# Reading the interface of a minibinder against a Lokiarchaeota Hsp20

The surface covered by this binder was a patch of β-strands and adjoining loops on an Hsp20/alpha crystallin family protein from Candidatus Lokiarchaeota. The binder was a 67-residue helical miniprotein.

Target sequence: MALVENEKSKAMQESKTKEEQDEVYYRVFPDMRRRINYEDKKIFIEVSLPGVKKENITLKVLPTWFHLIGRRGHMEYSANQAFGAEVVPEKTKAKYDNGLLEITAYIRDPMDDAKEISL

Starting binder: SREFDERLIEEFIEFFRGMQRIARRGGREAKRQELRLMYEILREEIQDPEVRRELRRLYELFQRMLQ

Folding the sequences together gives this model.
């Protein structure tokens, strides 16, 4: 009885919704790699999120950093990382396949805000 | 765990160090806004009350350094 109830309780906890944080027993910083190409003004970030389903990933991009949460059962990946430069959040691209999140961020070019004045 | 929460403190510190070195559209005020947003996210993630107090102390210090 007790063993079966314990396994049932674990299964029920694992079926809780993605928004419930009280069922997260393990928080982990994901492995990630970052590469900056200043010539192309791109930042490439690869984040390893093994076993995380795409719908359980939250990625928020701000001009100088990003916030990432990926949940898998009782485990939660969490990262809050600076880009090292100002990026354009609206241009940021993300692709997720087979546990690998690929983020391409674009370094802001100040000339994009320039206004040409007619004479 | 407290160890994970302390890693979040390290993320906050490294974020601020990097922020001080970059040029940012909107200048000091834009930097303050990003600092506040990161503080608010980390405050919700940190579970240990002592670590949360340290986060607040760092936030207040970093705000003064951006004045």
């Amino acid at each position: 009885m007790a063993l079966v109830e314990n396994e049932k309780s674990k299964a029920m906890q694992e079926s809780k919704t993605k928004e419930e944080q009280d069922e997260v027993y393990y928080r982990v910083f994901p492995d990630m790699r970052r590469r900056i190409n200043y010539e192309d003004k791109k930042i490439f970030i690869e984040v390893s999120l093994p076993g995380v389903k795409k719908e359980n990933i939250t990625l928020k991009v701000l001009p100088t950093w990003f916030h990432l949460i990926g949940r898998r059962g009782h485990m939660e990946y969490s990262a809050n990382q600076a880009f090292g430069a100002e990026v354009v959040p609206e241009k940021t691209k993300a692709k997720y396949d087979n546990g690998l999140l690929e983020i391409t961020a674009y370094i802001r070019d100040p000339m994009d805000d320039a206004k040409e004045i007619s004479l | 765990s407290r160890e994970f929460d302390e890693r979040l403190i390290e993320e906050f510190i490294e974020f601020f160090r990097g922020m001080q070195r970059i040029a940012r559209r909107g200048g000091r005020e834009a930097k303050r806004q990003e600092l506040r947003l990161m503080y608010e996210i980390l405050r919700e993630e940190i579970q240990d009350p002592e670590v949360r107090r340290e986060l607040r102390r760092l936030y207040e210090l970093f705000q003064r350094m951006l004045q």

Target Arg27 and Phe29 lay at one end of the patch, Trp65, His67, Ser78 and Asn80 in the middle, and Thr64, Glu86, Arg108 and Asp113 toward the other end. The binder met them with its first two helices and neighbouring loops. All structures and outcomes here were computed predictions, and none was measured.

Each mutant was built from and compared with the template, meaning the best design up to that point. Substitutions were always in the binder.

## Glycine in place of Ala23, methionine in place of Leu37

This mutant ranked worse than the starting template. Loop position 23 still only grazed target Glu86, and methionine in the second helix rested on target Leu62 as leucine had. Farther away, binder Glu11 lost hydrogen bonds to target Gln81 and the Asn80 backbone, so the more flexible residues may have shifted how the binder sat.

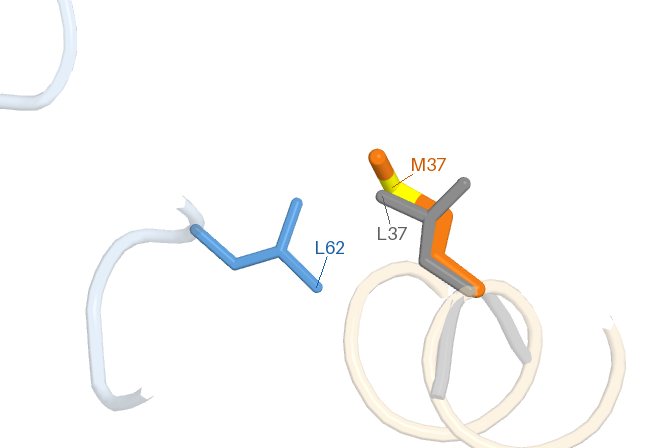
Methionine in place of Leu37 beside target Leu62, with the old binder overlaid on the new pose (old side chain gray, new orange, target blue). In every panel, a dashed line is a polar contact in that particular model; some don't hold up in repeat predictions, and the text doesn't count them.

## Threonine in place of Ser1, glutamate in place of Asp5, phenylalanine in place of Met19

Together these ranked far worse. Glutamate preserved the salt bridge to target Arg27, but position 1 lost its backbone hydrogen bond to that residue. Phenylalanine pressed against target Thr64, which methionine had hardly reached, while binder Glu11 came away from target Asn80. The bulky ring possibly displaced the first helix, though its effect was not isolated.

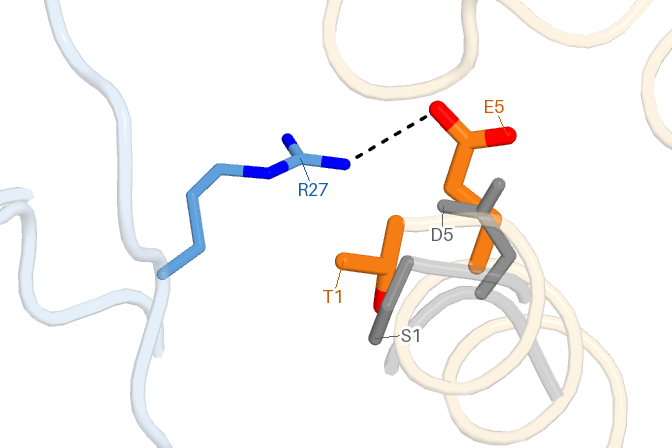
Threonine in place of Ser1 and glutamate in place of Asp5, near target Arg27.

## Methionine in place of Leu8, leucine in place of Met19

The ranking stayed about level, and the template was retained. Leucine at 19 settled against target Thr64, whereas methionine at 8 gave up most of the contact with target Phe29. Binder Glu11 also lost a hydrogen bond to target Asn80. Gains and losses along the first helix may have cancelled.

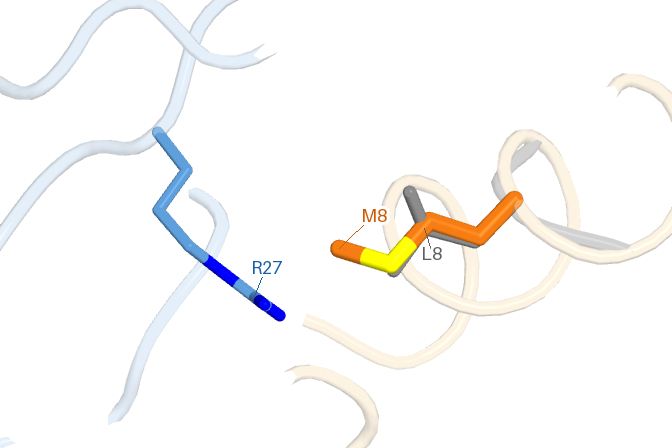
Methionine in place of Leu8 near target Arg27, with the old binder overlaid on the new pose.

## Alanine in place of Leu8, methionine in place of Phe15

This pair ranked far worse. Methionine kept the contact with target Trp65 and added Asn80, but the short alanine no longer reached target Phe29. Binder Ser1 and Asp5 lost their bonds to target Arg27, and binder Glu11 its bond to the target Asn80 backbone, suggesting that the start of the first helix had loosened.

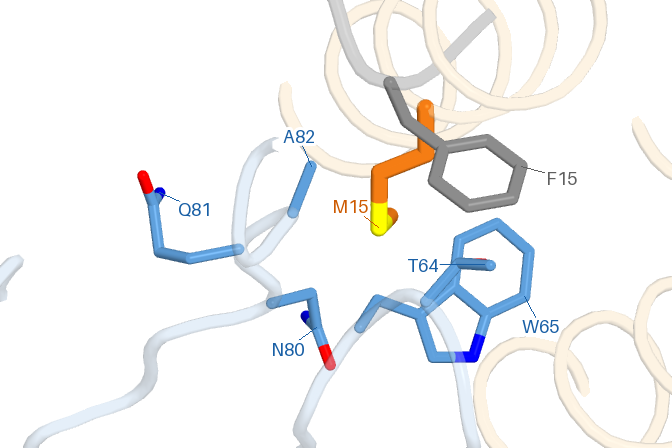
Methionine in place of Phe15 among target Trp65, Asn80, Gln81 and Ala82.

## Histidine in place of Phe15, alanine in place of Glu34

The mutant ranked far worse and could not be placed reliably on the target. In the template, Phe15 had leaned on target Trp65, and Glu34 had hydrogen-bonded to the side chain and backbone of target Thr64. Weakening a hydrophobic contact and removing a polar anchor together was plausibly too disruptive.

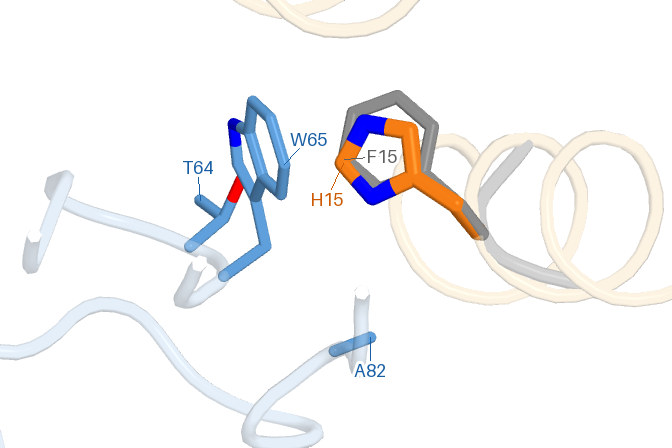
Histidine in place of Phe15 near target Thr64, Trp65 and Ala82, with the mutant superimposed on the earlier pose.

## Asparagine in place of Arg7, arginine in place of Ala23, histidine in place of Gln47

These substitutions also ranked far worse. Position 7 lost its contact with target Phe29, and histidine failed to reproduce glutamine's hydrogen bond to target Arg27. The new arginine only brushed target Glu86, forming no salt bridge. Contacts were thus given up with nothing in return, which may explain the drop.

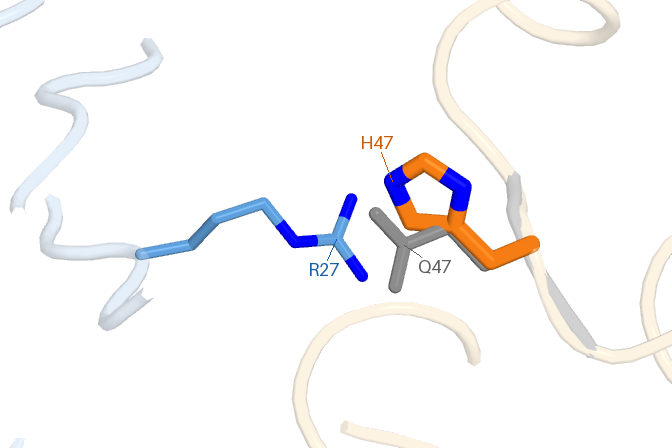
Histidine in place of Gln47 beside target Arg27, with the old binder overlaid on the new pose.

## Glutamine in place of Ser1, threonine in place of Ile41, tyrosine in place of Gln47

The result was roughly a tie, so none was carried forward. Glutamine at 1 added a hydrogen bond to target Arg27, perhaps offsetting the one lost at 47, where tyrosine simply lay against the arginine. Threonine maintained isoleucine's contacts with target Trp65 and His67, although binder Leu8 slipped off target Phe29.

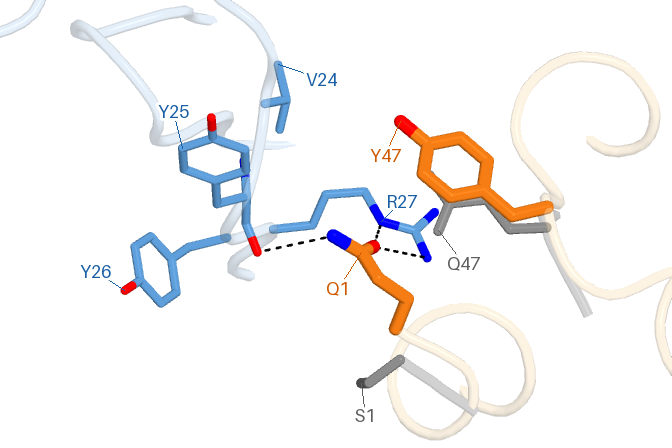
Glutamine in place of Ser1 and tyrosine in place of Gln47, alongside target Val24 through Arg27.

## Leucine in place of Met19, glutamine in place of Glu45

This mutant ranked better and became the template. Leucine again turned a glancing contact with target Thr64 into proper packing. Glutamine, in the second helix, kept glutamate's hydrogen bonds to target Ser78 and Asn80 and its backbone bond to target Arg27.

A neutral amide generally costs less to bury than a carboxylate, which may have suited the uncharged serine and asparagine. Leucine at 19 had earlier come with a different partner substitution, so neither change could take sole credit.

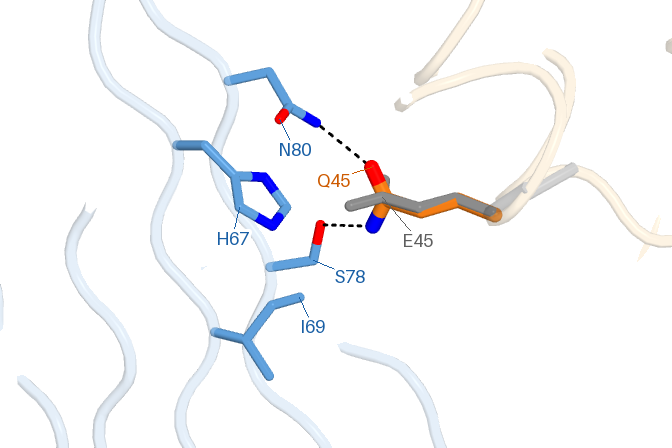
Glutamine in place of Glu45 among target His67, Ile69, Ser78 and Asn80.

## Threonine in place of Glu11, leucine in place of Glu34, asparagine in place of Ile41

Against the new template this ranked far worse, with no dependable binding pose. It removed the glutamates that had bonded to target Asn80 and Gln81 and around target Thr64, and put a polar amide where isoleucine had met target Trp65 and His67. Losing anchors on both helices was a likely cause.

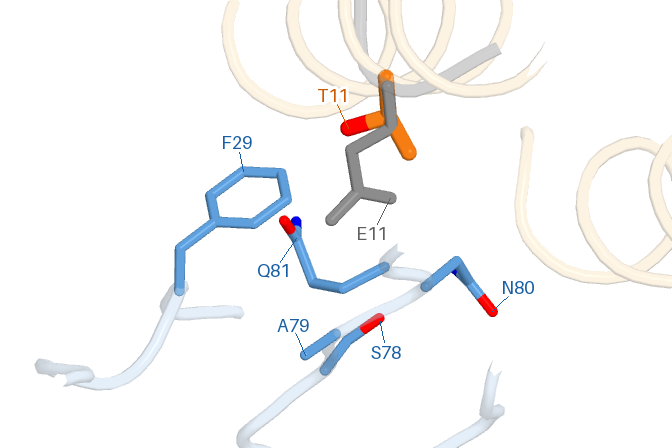
Threonine in place of Glu11 near target Phe29, Asn80 and Gln81, with the mutant superimposed on the earlier pose.

## Phenylalanine in place of both Leu42 and Gln45

The double substitution ranked far worse. Position 42 still touched target Asn80, while the ring at 45 traded hydrogen bonds to target Ser78 and Asn80 for packing against target His67, Ile69 and Ser78. Binder Phe4 and Leu8 lost contacts, and Glu11 its bond to the target Asn80 backbone, as though the added bulk had pried the first helix away.

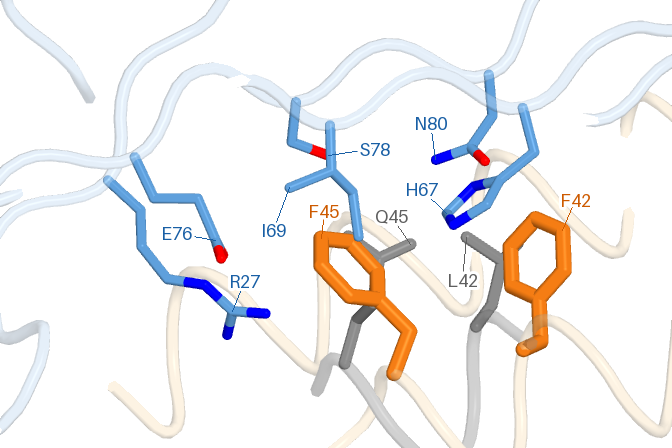
Phenylalanine in place of Leu42 and Gln45, facing target His67, Ile69, Ser78 and Asn80.

## Methionine in place of Phe15, valine in place of Ile41

Little changed in the ranking, and the template stood. Methionine reached beyond target Trp65 to Asn80, Gln81 and Ala82, while valine held the contacts with target Trp65 and His67. Binder Met38 came off target Asn80, so the packing may have been redistributed more than improved.

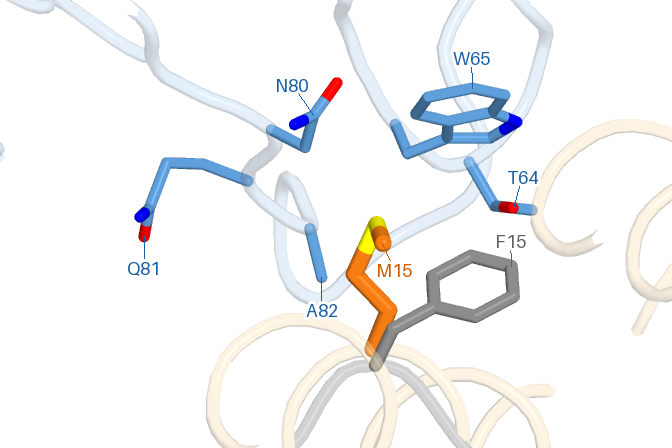
Methionine in place of Phe15, with target Thr64, Trp65 and Asn80 through Ala82.

## Methionine in place of Phe15, valine in place of Arg24, threonine in place of Ile41

This combination ranked better, and all three substitutions entered the template. Methionine again spread from target Trp65 across Asn80, Gln81 and Ala82, and threonine stayed against target Trp65 and His67. In the loop, valine still touched target Glu86 but gave up arginine's salt bridge to it and the contact with target Pro63.

The preceding mutant had also carried Met15, so the difference lay with Val24, Thr41 or both. A small polar residue may have suited the neighbouring target histidine, but the contacts did not explain the gain.

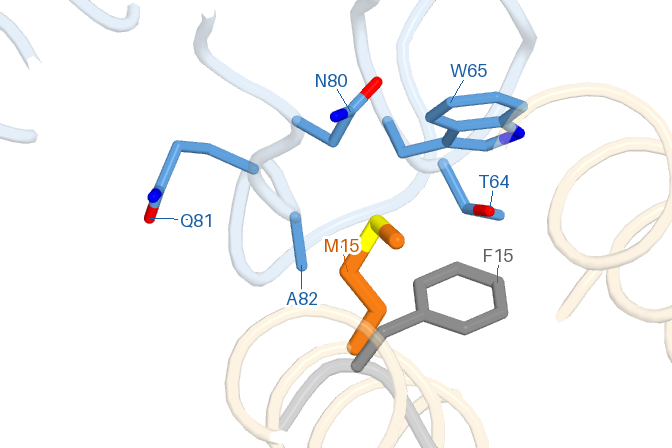
Methionine in place of Phe15 beside target Trp65, Asn80, Gln81 and Ala82.

## Leucine in place of Thr41, valine in place of Gln45, aspartate in place of Gln47

The mutant ranked worse than the updated template. Leucine kept threonine's partners and aspartate formed a salt bridge with target Arg27, but valine's side chain could not hydrogen-bond to target Ser78 or Asn80. That loss may have outweighed the new charge pair, along with binder Met15 retreating from target Gln81 and Ala82 and binder Ser1 releasing target Arg27.

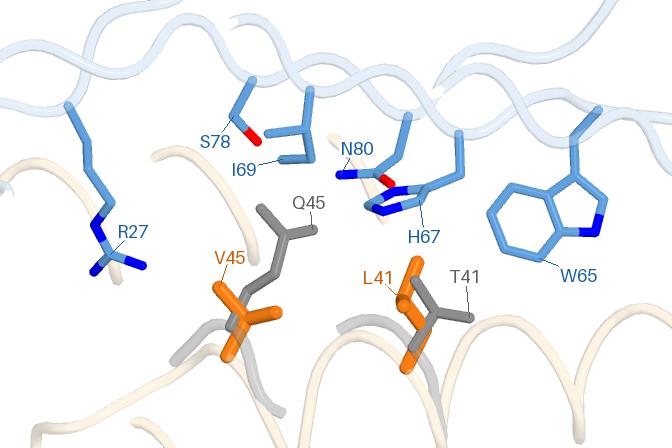
Leucine in place of Thr41 and valine in place of Gln45, near target Trp65, His67, Ser78 and Asn80.

## Glutamate in place of Phe4, leucine in place of Glu11, tryptophan in place of Arg25

This set ranked far worse, and its placement was too uncertain to interpret. Phe4 had covered target Arg27 through Phe29, Glu11 had bonded to target Asn80 and Gln81, and Arg25 had paired with target Asp113. With both ends and the middle of the interface altered, no single cause could be assigned.

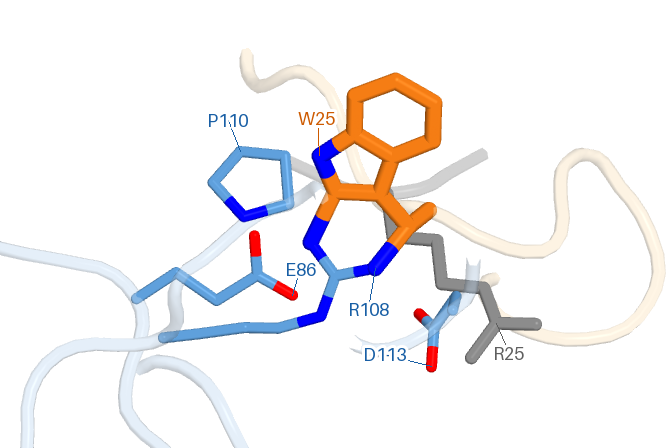
Tryptophan in place of Arg25, with target Glu86, Arg108, Pro110 and Asp113.

## Valine in place of Phe4, phenylalanine in place of Leu19, valine in place of Leu37

Here too the ranking was far worse. Valine at 4 touched target Arg27 and made a backbone hydrogen bond to it, but no longer reached Val28 or Phe29. Binder Leu8 and Glu11 also left target Phe29. Positions 19 and 37 kept their respective partners, target Thr64 and Leu62. Phenylalanine at 19 had now accompanied two large drops, making its bulk a suspect.

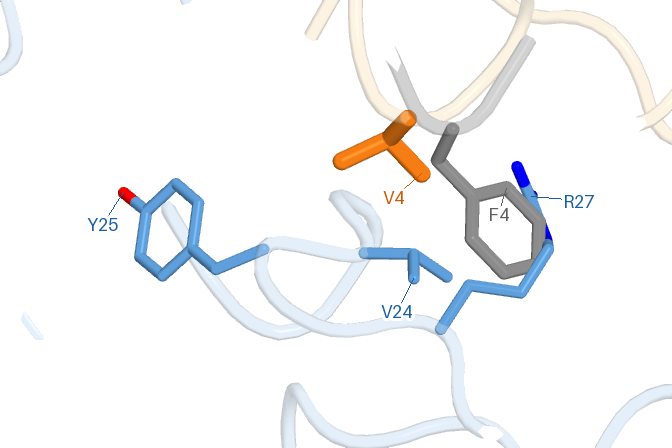
Valine in place of Phe4 near target Val24, Tyr25 and Arg27, with the old binder overlaid on the new pose.

## Lysine in place of Leu8, glutamine in place of Arg25, alanine in place of Glu34

These changes ranked worse. Lysine stayed on target Phe29 and added a hydrogen bond to target Ser78. Glutamine exchanged the salt bridge with target Asp113 for hydrogen bonds to it and to target Arg108, while alanine abandoned the bonds to target Thr64. The new interactions apparently did not make up for those removed.

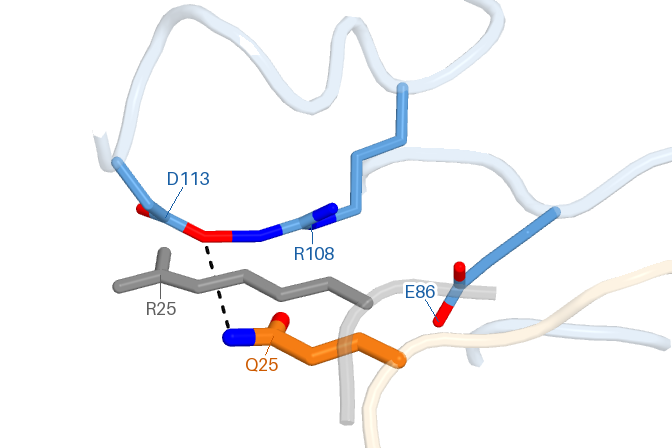
Glutamine in place of Arg25 among target Glu86, Arg108 and Asp113.

## Tyrosine in place of Leu37, glutamate in place of Gln47

The pair ranked about even with the template and was not adopted. Tyrosine lay on target Leu62 as leucine had, and glutamate converted a hydrogen bond with target Arg27 into a salt bridge. Charge pairs at an interface's edge compete with water, which may be why this brought no evident benefit.

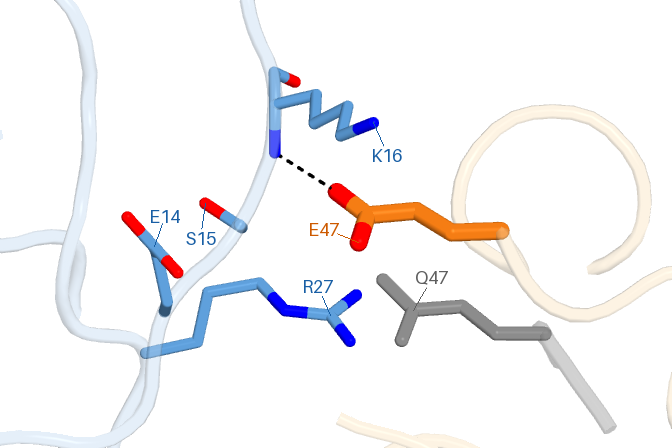
Glutamate in place of Gln47, with target Glu14, Ser15, Lys16 and Arg27.

## Glutamate in place of Phe4, isoleucine in place of Arg7

This mutant left the ranking essentially unchanged and was not kept. Glutamate stayed against target Arg27 and hydrogen-bonded to its backbone, while binder positions 4, 7, 8 and 11 all lost their packing on target Phe29. Either the new bond compensated, or covering that ring mattered less than earlier mutants had suggested.

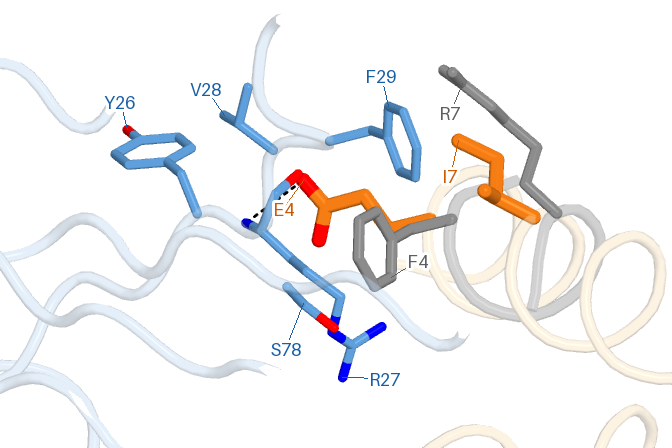
Glutamate in place of Phe4 and isoleucine in place of Arg7, near target Tyr26 through Phe29 and Ser78.

## The resulting design and the target's preferences

The best design carried methionine in place of Phe15, leucine in place of Met19, valine in place of Arg24, threonine in place of Ile41 and glutamine in place of Glu45. It ranked far better than the start, with a confidently predicted interface.

Final binder: SREFDERLIEEFIEMFRGLQRIAVRGGREAKRQELRLMYETLREQIQDPEVRRELRRLYELFQRMLQ

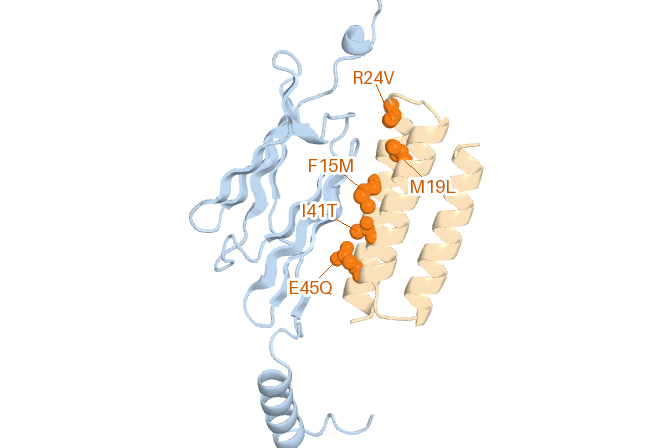
The whole final complex, with the target pale blue, the binder pale orange and side chains differing from the start as orange spheres.

Since substitutions always came in groups, the preferences at individual positions remained inferences. The predictions favored polar anchors on the binder: Glu11 against target Asn80 and Gln81, Glu34 against target Thr64, Gln45 against target Ser78 and Asn80, and Arg25 against target Asp113. Every mutant that replaced Glu11 or lost its bond to the target Asn80 backbone ranked worse or far worse.

Between these anchors, the predictions favored moderately sized side chains: flexible methionine at 15 and compact threonine at 41 around target Trp65, leucine at 19 on target Thor64, and valine at 24 beside target Glu86. Binder positions 1, 4, 7, 37 and 47 tolerated some variety, depending on the accompanying changes. The predictions argued against phenylalanine at 19, hydrophobic residues at 45, alanine at 8 or 34, and sacrificing central hydrogen bonds for extra packing or a peripheral salt bridge.